The target is a bacterial DUF5659 domain-containing protein: MKTKDFGISCLLASHRCEMTGHELDQRGQVWIEFRDTDLTRKLEREFFSGTATVNLADYLSAYKNIKTLIFNLRRQAYGDQEYELHRRPANI

The starting antibody Fv (each chain numbered sequentially, with heavy-chain residues marked HC, light-chain residues LC and target residues unmarked): VH: QVQLVQSGAEVKKPGSSVKVSCKASGGNVISDALIWVRQAPGQGLEWMGRIIPLFGQPNYAQKFQGRVTITADKSTTTAYMELSSLRSEDTAVYYCARGLPTTFSNPIADWGQGTLVTVSS VL: DIQMTQSPSTLSASVGDRVTITCRASQSVSTRLAWYQQKPGKAPKLLIYKASTLQSGVPSRFSGSGSGTEFTLTISSLQPDDFATYYCQQSNDGRYTFGQGTKLEIK

This is the structural model for those sequences.
């Protein structure tokens, strides 16, 4: 299963679904692939029906890790200038 | 750019275990796929397993399932491959490698120097 | 795991020749196929990924084609530096399988 949706990616990672690949497309969007299982299909259905649940600590960890992955992929593709633009704190 | 430095050569007896380390530096190493591949003398390349340190989810080639353990330490950017119940057929050069992060299934781009493991009685 | 079969096992050719190496998968891998060059005593070097995309720094005489189950590596004009063993490798679903290799000998 491929997705560019940050929320779905975090949900799947929160449940320890296996990440099998990732790619940066021509539009600069990050696609993440998860192994297709009964669990990944169930979580996707629950996400769209608004019934998905997750442990808060697991979600916060997944959020940080997915954000790091996306940032690192863009840094490698666009170089240090893109990295420097994204280093600023959002709020100080 | 990305550098992968492996632990030194080892000589082991049959029935023992070996643990090879791979320290990664440069690039986006904690989010990259780290891949273990071996090559017996005069033989082809053989995939053993893969881990993404950021997520800590190893997978293993079917042949090594039950004998191999792949781990990673995010704080030191070091991956480990442990192979147990060694046999003479496990004599090989063991490579740690990095997958291309921008391409699905992360084809292998950067290779460590290799670690010779010799299993002899 | 997906099996990968390379042909030929050994290939002899002269400088300037066009050579082709074939790789076949036991099931579809889409375009998730890479080609590697390995010289004696050295780690492998990535040549082609995504079946046909040339890795940075690899000479343009190398090209790849195919999708699904059949793939080819072509060297359009063989150079002395191209003496090596070549491997295909599938990377479908986060799992890897190498072909058995093709030894390219320059006459």

Every structure and effect on binding described here is a computed prediction, not a measurement.

Problem: In trial 1, what do the CDR-L3 replacements LC D93E and LC G94H do?

Solution: The modelled interaction gets weaker. LC D93 holds R35 through a salt bridge and a backbone hydrogen bond, whereas the longer glutamate finds no lasting partner. LC H94 gains hydrogen bonds to E18 and R35, apparently too little compensation, and HC Q57 loses its bond to the R16 backbone.

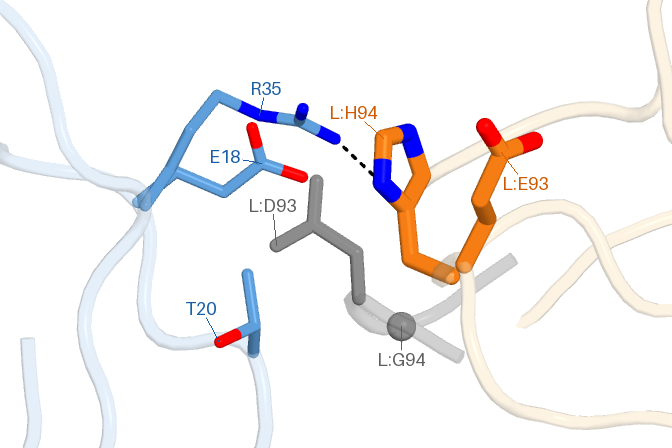
LC D93E and LC G94H near E18, T20 and R35, with old side chains gray, new ones orange and target residues blue. Throughout, dashed lines are the polar contacts of just the one model drawn; some don't hold up in repeat predictions, and the text doesn't count them.

Problem: How does the starting design respond to HC L54F in CDR-H2 and HC T103V in CDR-H3 in trial 2?

Solution: It underperforms badly in silico, and no reliable binding arrangement emerges. HC L54 lies against helical N65, T68 and L69, while HC T103 only grazes the target. A phenyl ring may be too bulky for that helix surface, but neither replacement is tested alone.

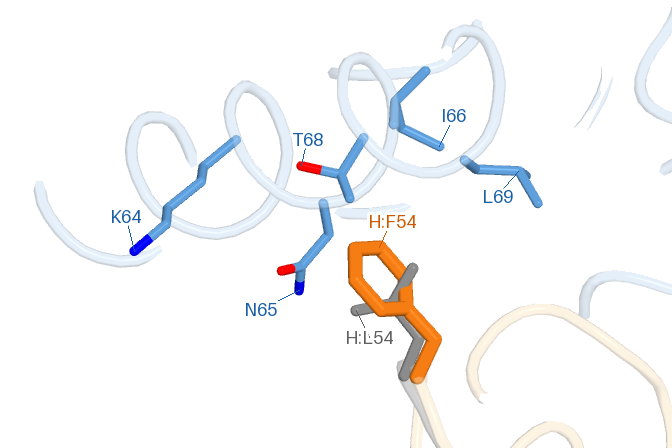
HC L54F beside N65, T68 and L69.

Problem: What follows from HC F55Y, HC T103M, HC F104W and LC K50I in trial 3?

Solution: The predicted effect is strongly negative. Originally, HC F55 contacts M19, N65, I66 and L69, and HC F104 covers a strand surface including H22 and W31, while the other positions are peripheral. The variant cannot be placed with confidence, so its contacts offer no explanation.

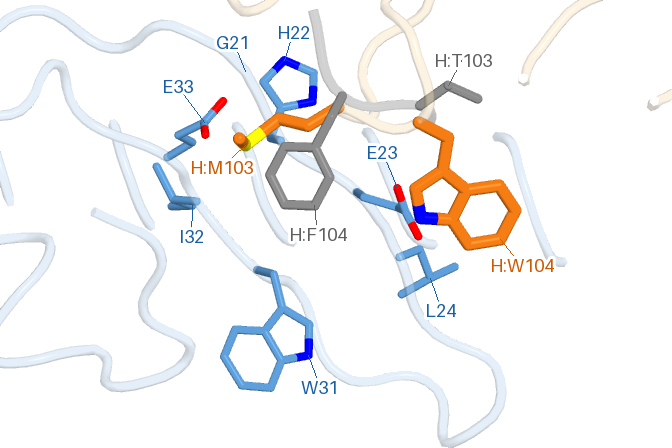
HC F104W and HC T103M overlaid on the earlier pose, near H22, E23 and W31.

Problem: Trial 4 pairs LC D93N with LC G94P. What is the result?

Solution: The pair is predicted to be highly deleterious, leaving the binding mode uncertain. Asparagine removes the charge that pairs with R35, and proline restricts a backbone that glycine leaves flexible. Either could unsettle CDR-L3.

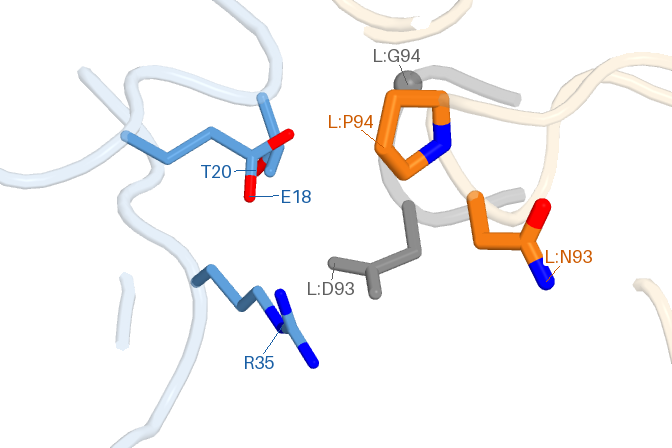
LC D93N and LC G94P with E18, T20 and R35.

Problem: How do LC G94L and LC R95E fare in trial 5?

Solution: They underperform in silico. LC L94 rests against E18, and the positive charge of LC R95 no longer sits beside R35, but the new glutamate engages nothing consistently. Lost hydrogen bonds from the LC D93 backbone to R35 and from HC Q57 to R16 may outweigh any gain.

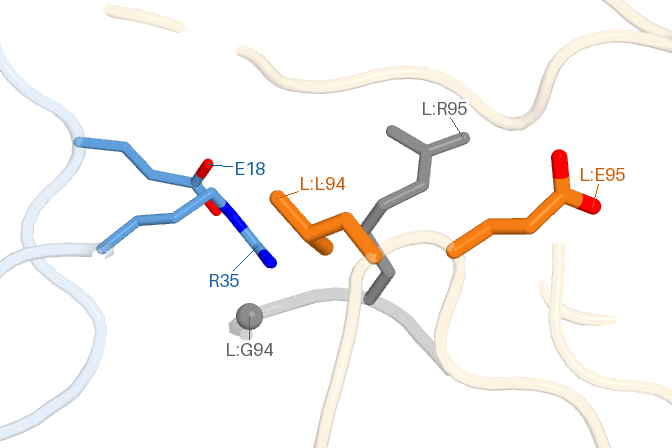
LC G94L and LC R95E near E18 and R35, with the old binder overlaid on the new pose.

Problem: What happens in trial 6, with HC S31N in CDR-H1 and HC N59G in CDR-H2?

Solution: The modelled interaction gets stronger, and both replacements enter the parent sequence, the best design so far. HC N31 keeps serine's contacts with L69 and N72 and adds a backbone hydrogen bond to H22. HC G59 gives up a hydrogen bond to E18, perhaps making room for LC R95, which now forms a salt bridge with that glutamate. LC D93 also reaches the D36 backbone, although HC P101 loses contact with Q76 and HC Q57 its bond to R16. Neither replacement can be credited separately.

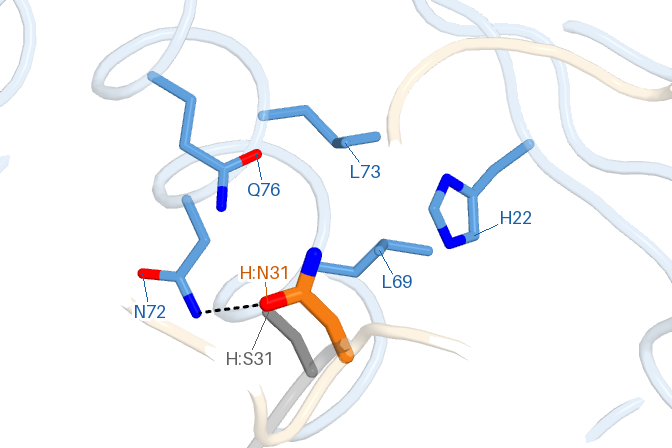
HC S31N among H22, L69 and N72.

Problem: Trial 7 introduces HC Q57W and restores asparagine with HC G59N. How does it compare?

Solution: The predicted effect is sharply negative. Tryptophan leans on R16 as glutamine does, and HC N59 regains its bond to E18. The cost may lie elsewhere: HC R50 stops packing against T20, HC I52 leaves M19, and LC D93 loses its backbone bond to R35.

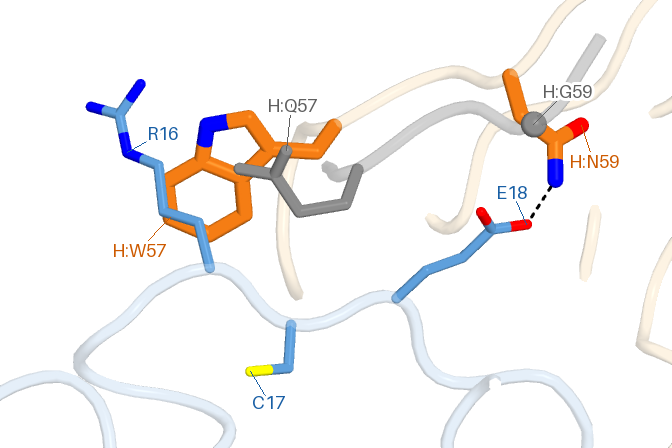
HC Q57W and HC G59N beside R16, C17 and E18.

Problem: What do HC R50S, HC N106Y, LC G94T and LC R95Q produce in trial 8?

Solution: The modelled interaction gets much weaker. HC Y106 spreads over T20, G21 and H22 with new hydrogen bonds, and LC T94 engages R35. However, HC S50 loses arginine's hold on M19 and T20, and the salt bridges from LC R95 to E18 and LC D93 to R35 disappear. The added contacts seem a poor exchange.

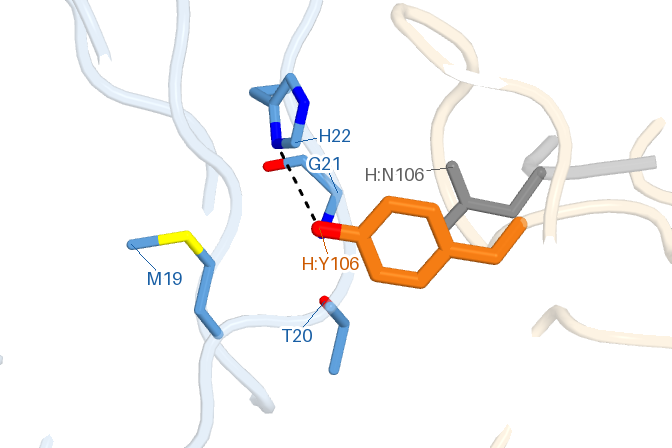
HC N106Y with T20, G21 and H22.

Problem: In trial 9, what is the effect of HC L54V, HC F55Y, HC Q57W and HC F104M?

Solution: The combination is predicted to be beneficial and becomes the parent sequence. HC Y55 retains M19 and I66, reaches A13, C17 and F34, and hydrogen-bonds to the C17 backbone and, through its own backbone, to N65. Tyrosine plausibly suits a hydrophobic patch with an available backbone partner. The smaller HC V54 keeps T68 and L69, HC W57 stays on R16, and HC M104 shows no persistent contact here. HC F55Y and HC Q57W also occur in trials 3 and 7, respectively, so context appears to matter.

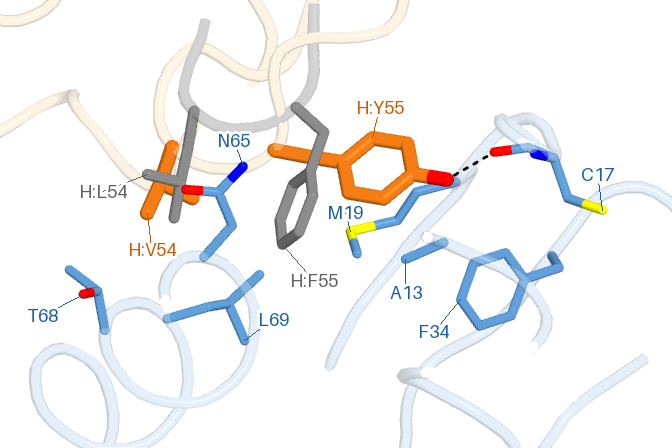
HC F55Y and HC L54V amid A13, C17, M19, F34, T68 and L69.

Problem: Where do HC V54A and HC Y55D lead in trial 10?

Solution: The variant underperforms severely in silico and has no dependable placement. Alanine offers less surface to T68 and L69, while aspartate puts a charge where a ring meets M19, F34 and I66. Lost hydrophobic packing is a likely cause.

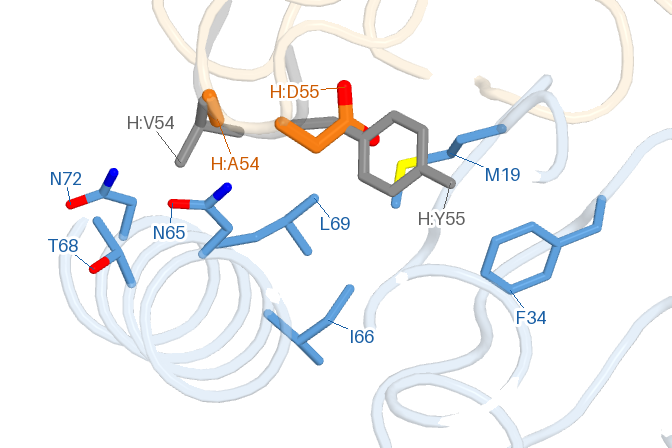
HC V54A and HC Y55D overlaid on the earlier pose, near M19, F34, I66 and L69.

Problem: What about HC G59N with the CDR-H3 replacement HC L100R in trial 11?

Solution: This is predicted to be neutral, and the parent sequence stands. HC N59 settles against E18 as HC R50 trades its E18 salt bridge for a bond to the T20 backbone, changes that may cancel. Neither HC L100 nor HC R100 steadily meets the target.

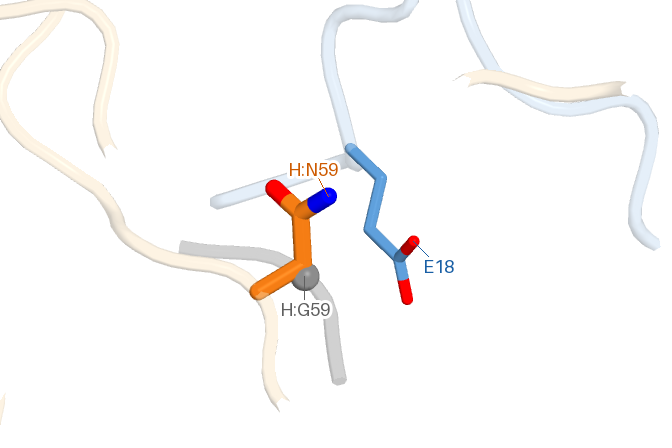
HC G59N next to E18.

Problem: Trial 12 makes a single CDR-H3 replacement, HC T102G. What happens?

Solution: It outperforms the parent sequence in silico and is carried forward. The contacts do not explain why: threonine only brushes G21 and H22, glycine only brushes E23, and HC N31 and LC D93 each shed some contact. Glycine may let the loop adopt a more comfortable shape.

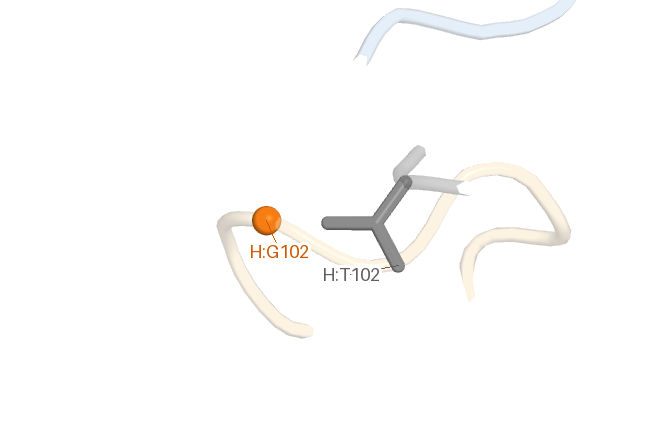
HC T102G, with the old binder overlaid on the new pose and no target residue close enough to draw.

Problem: How does trial 13 turn out, with HC P58K, HC G59Y, HC M104L and LC R32Y?

Solution: The set is predicted to be strongly deleterious, with no trustworthy complex. In the parent sequence, HC M104 now lies across K2, G21, H22, E23, W31 and E33, and LC R32 in CDR-L1 forms a salt bridge with E33. Branching at the former, lost charge at the latter or crowding near E18 by HC Y59 could each contribute.

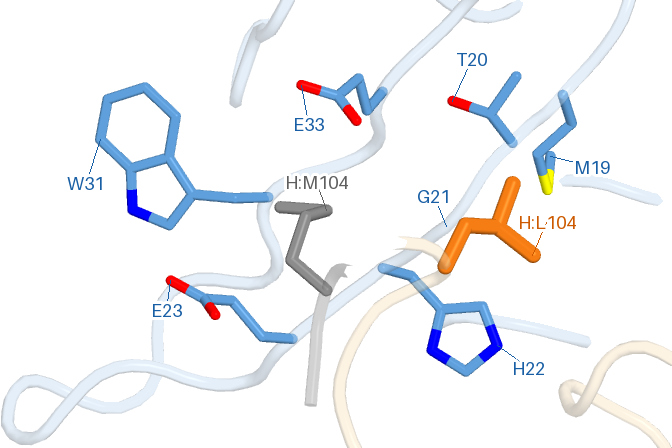
HC M104L overlaid on the earlier pose, near G21, H22, W31 and E33.

Problem: What do LC R32S and LC R95D change in trial 14?

Solution: The modelled interaction stays about the same, so neither is kept. LC S32 forfeits the E33 salt bridge, while LC D95 turns a like-charge encounter with R35 into a salt bridge, joined by backbone bonds from LC D93 and LC G94. Gain and loss may balance, especially as positive HC R50 now lies near R35.

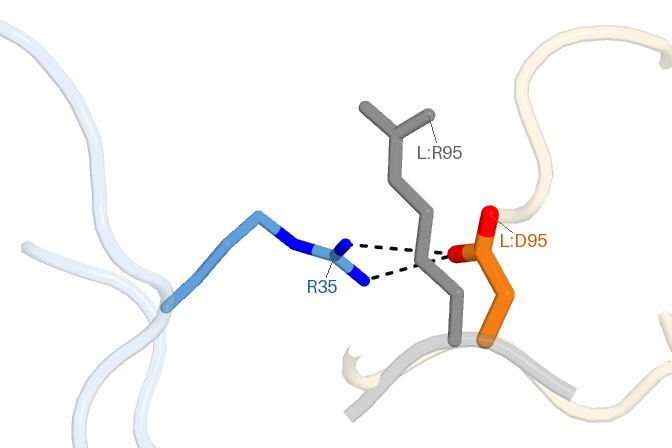
LC R95D beside R35.

Problem: Trial 15 combines HC Y55D, HC G59R, LC R32D and LC D93T. What results?

Solution: The predicted effect is large and negative, and the antibody's position is unresolved. Aspartate again removes the HC Y55 ring from its hydrophobic patch, and LC D32 would face the like-charged E33. Both are plausible causes, though neither is isolated.

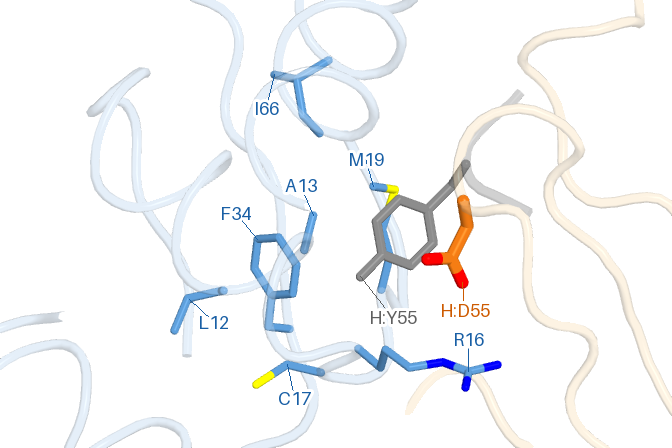
HC Y55D with A13, C17, M19, F34 and I66.

Problem: How do HC P58Y and LC D93A perform in trial 16?

Solution: They underperform heavily in silico, without a convincing binding mode. Direct contacts explain little, since HC P58 has no regular partner and LC D93 now only skims R35. These residues may instead support the shapes of their loops.

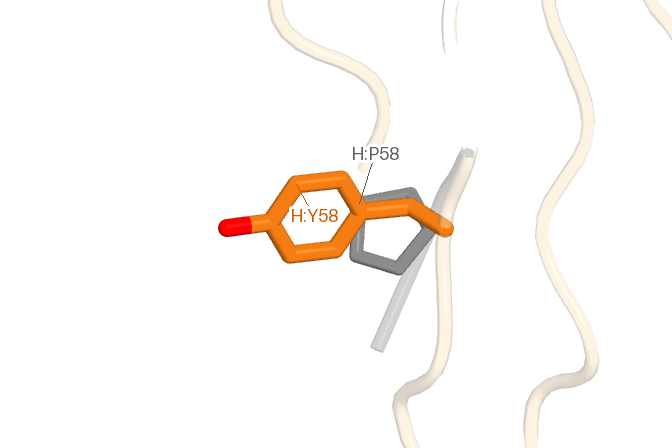
HC P58Y overlaid on the earlier pose, with no target residue close enough to draw.

Problem: What comes of HC W57T, HC P58A, HC G59N and HC N106H in trial 17?

Solution: The modelled interaction gets far weaker. HC T57 loses tryptophan's contact with R16, and HC H106 exchanges a bond to the T20 backbone for packing against H22. HC N59 bonds to E18, while HC R50 loses its salt bridge there and its packing against T20, despite bonding to that backbone. Together these shifts probably loosen CDR-H2.

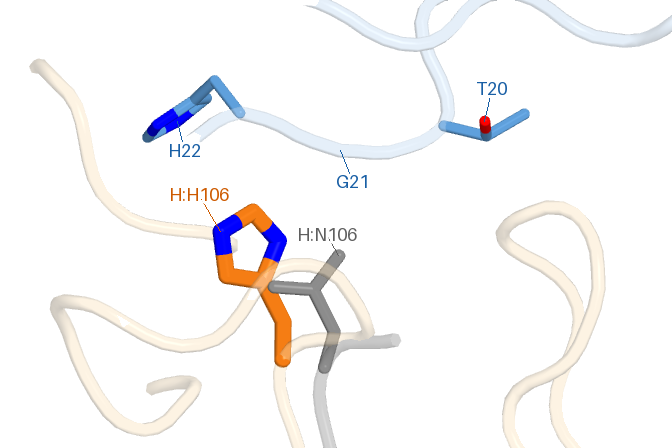
HC N106H near T20, G21 and H22.

The best design comes from trial 12 and far outperforms the start in silico, with a confidently predicted interface. It keeps the original light chain and carries HC S31N, HC L54V, HC F55Y, HC Q57W, HC N59G, HC T102G and HC F104M.

Its sequence: VH: QVQLVQSGAEVKKPGSSVKVSCKASGGNVINDALIWVRQAPGQGLEWMGRIIPVYGWPGYAQKFQGRVTITADKSTTTAYMELSSLRSEDTAVYYCARGLPGTMSNPIADWGQGTLVTVSS VL: DIQMTQSPSTLSASVGDRVTITCRASQSVSTRLAWYQQKPGKAPKLLIYKASTLQSGVPSRFSGSGSGTEFTLTISSLQPDDFATYYCQQSNDGRYTFGQGTKLEIK

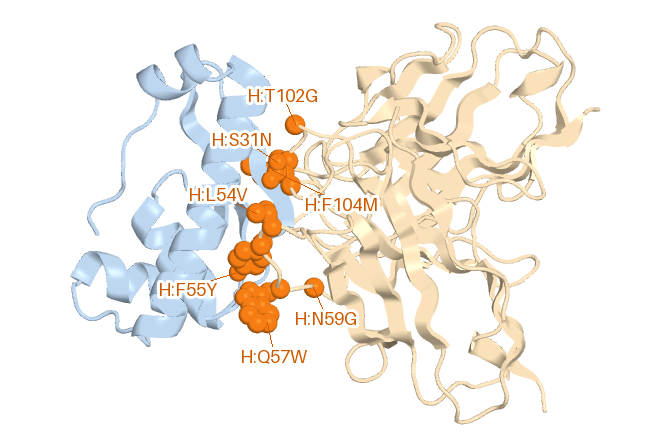
The whole final complex, with the target pale blue, the binder pale orange and side chains that differ from the start as orange spheres.

The predictions favor a hydrophobic CDR-H2 centre: an aromatic ring with a hydroxyl at HC Y55 for M19, F34, I66 and the C17 backbone, aliphatic HC I52 and HC V54 beside it, and the broad HC W57 against R16. Flexible, nonpolar HC M104 covers the strands around W31. Around these, the favored design uses asparagines for hydrogen bonds, HC N31 to H22 and N72 and HC N106 to T20, and arginines for the acidic residues, HC R50 for E18 and LC R32 for E33. The latter appears dispensable when LC D95 pairs with R35. Glycine suits HC position 102, the only gain traced to a single replacement, and is well tolerated at HC position 59.

Although the evidence comes from combined replacements, the predictions argue against aspartate at HC Y55, a bulky ring at HC V54, large side chains at HC G59, and replacing HC P58 or LC D93. They also disfavor adding contacts at the expense of those HC R50 already makes around T20.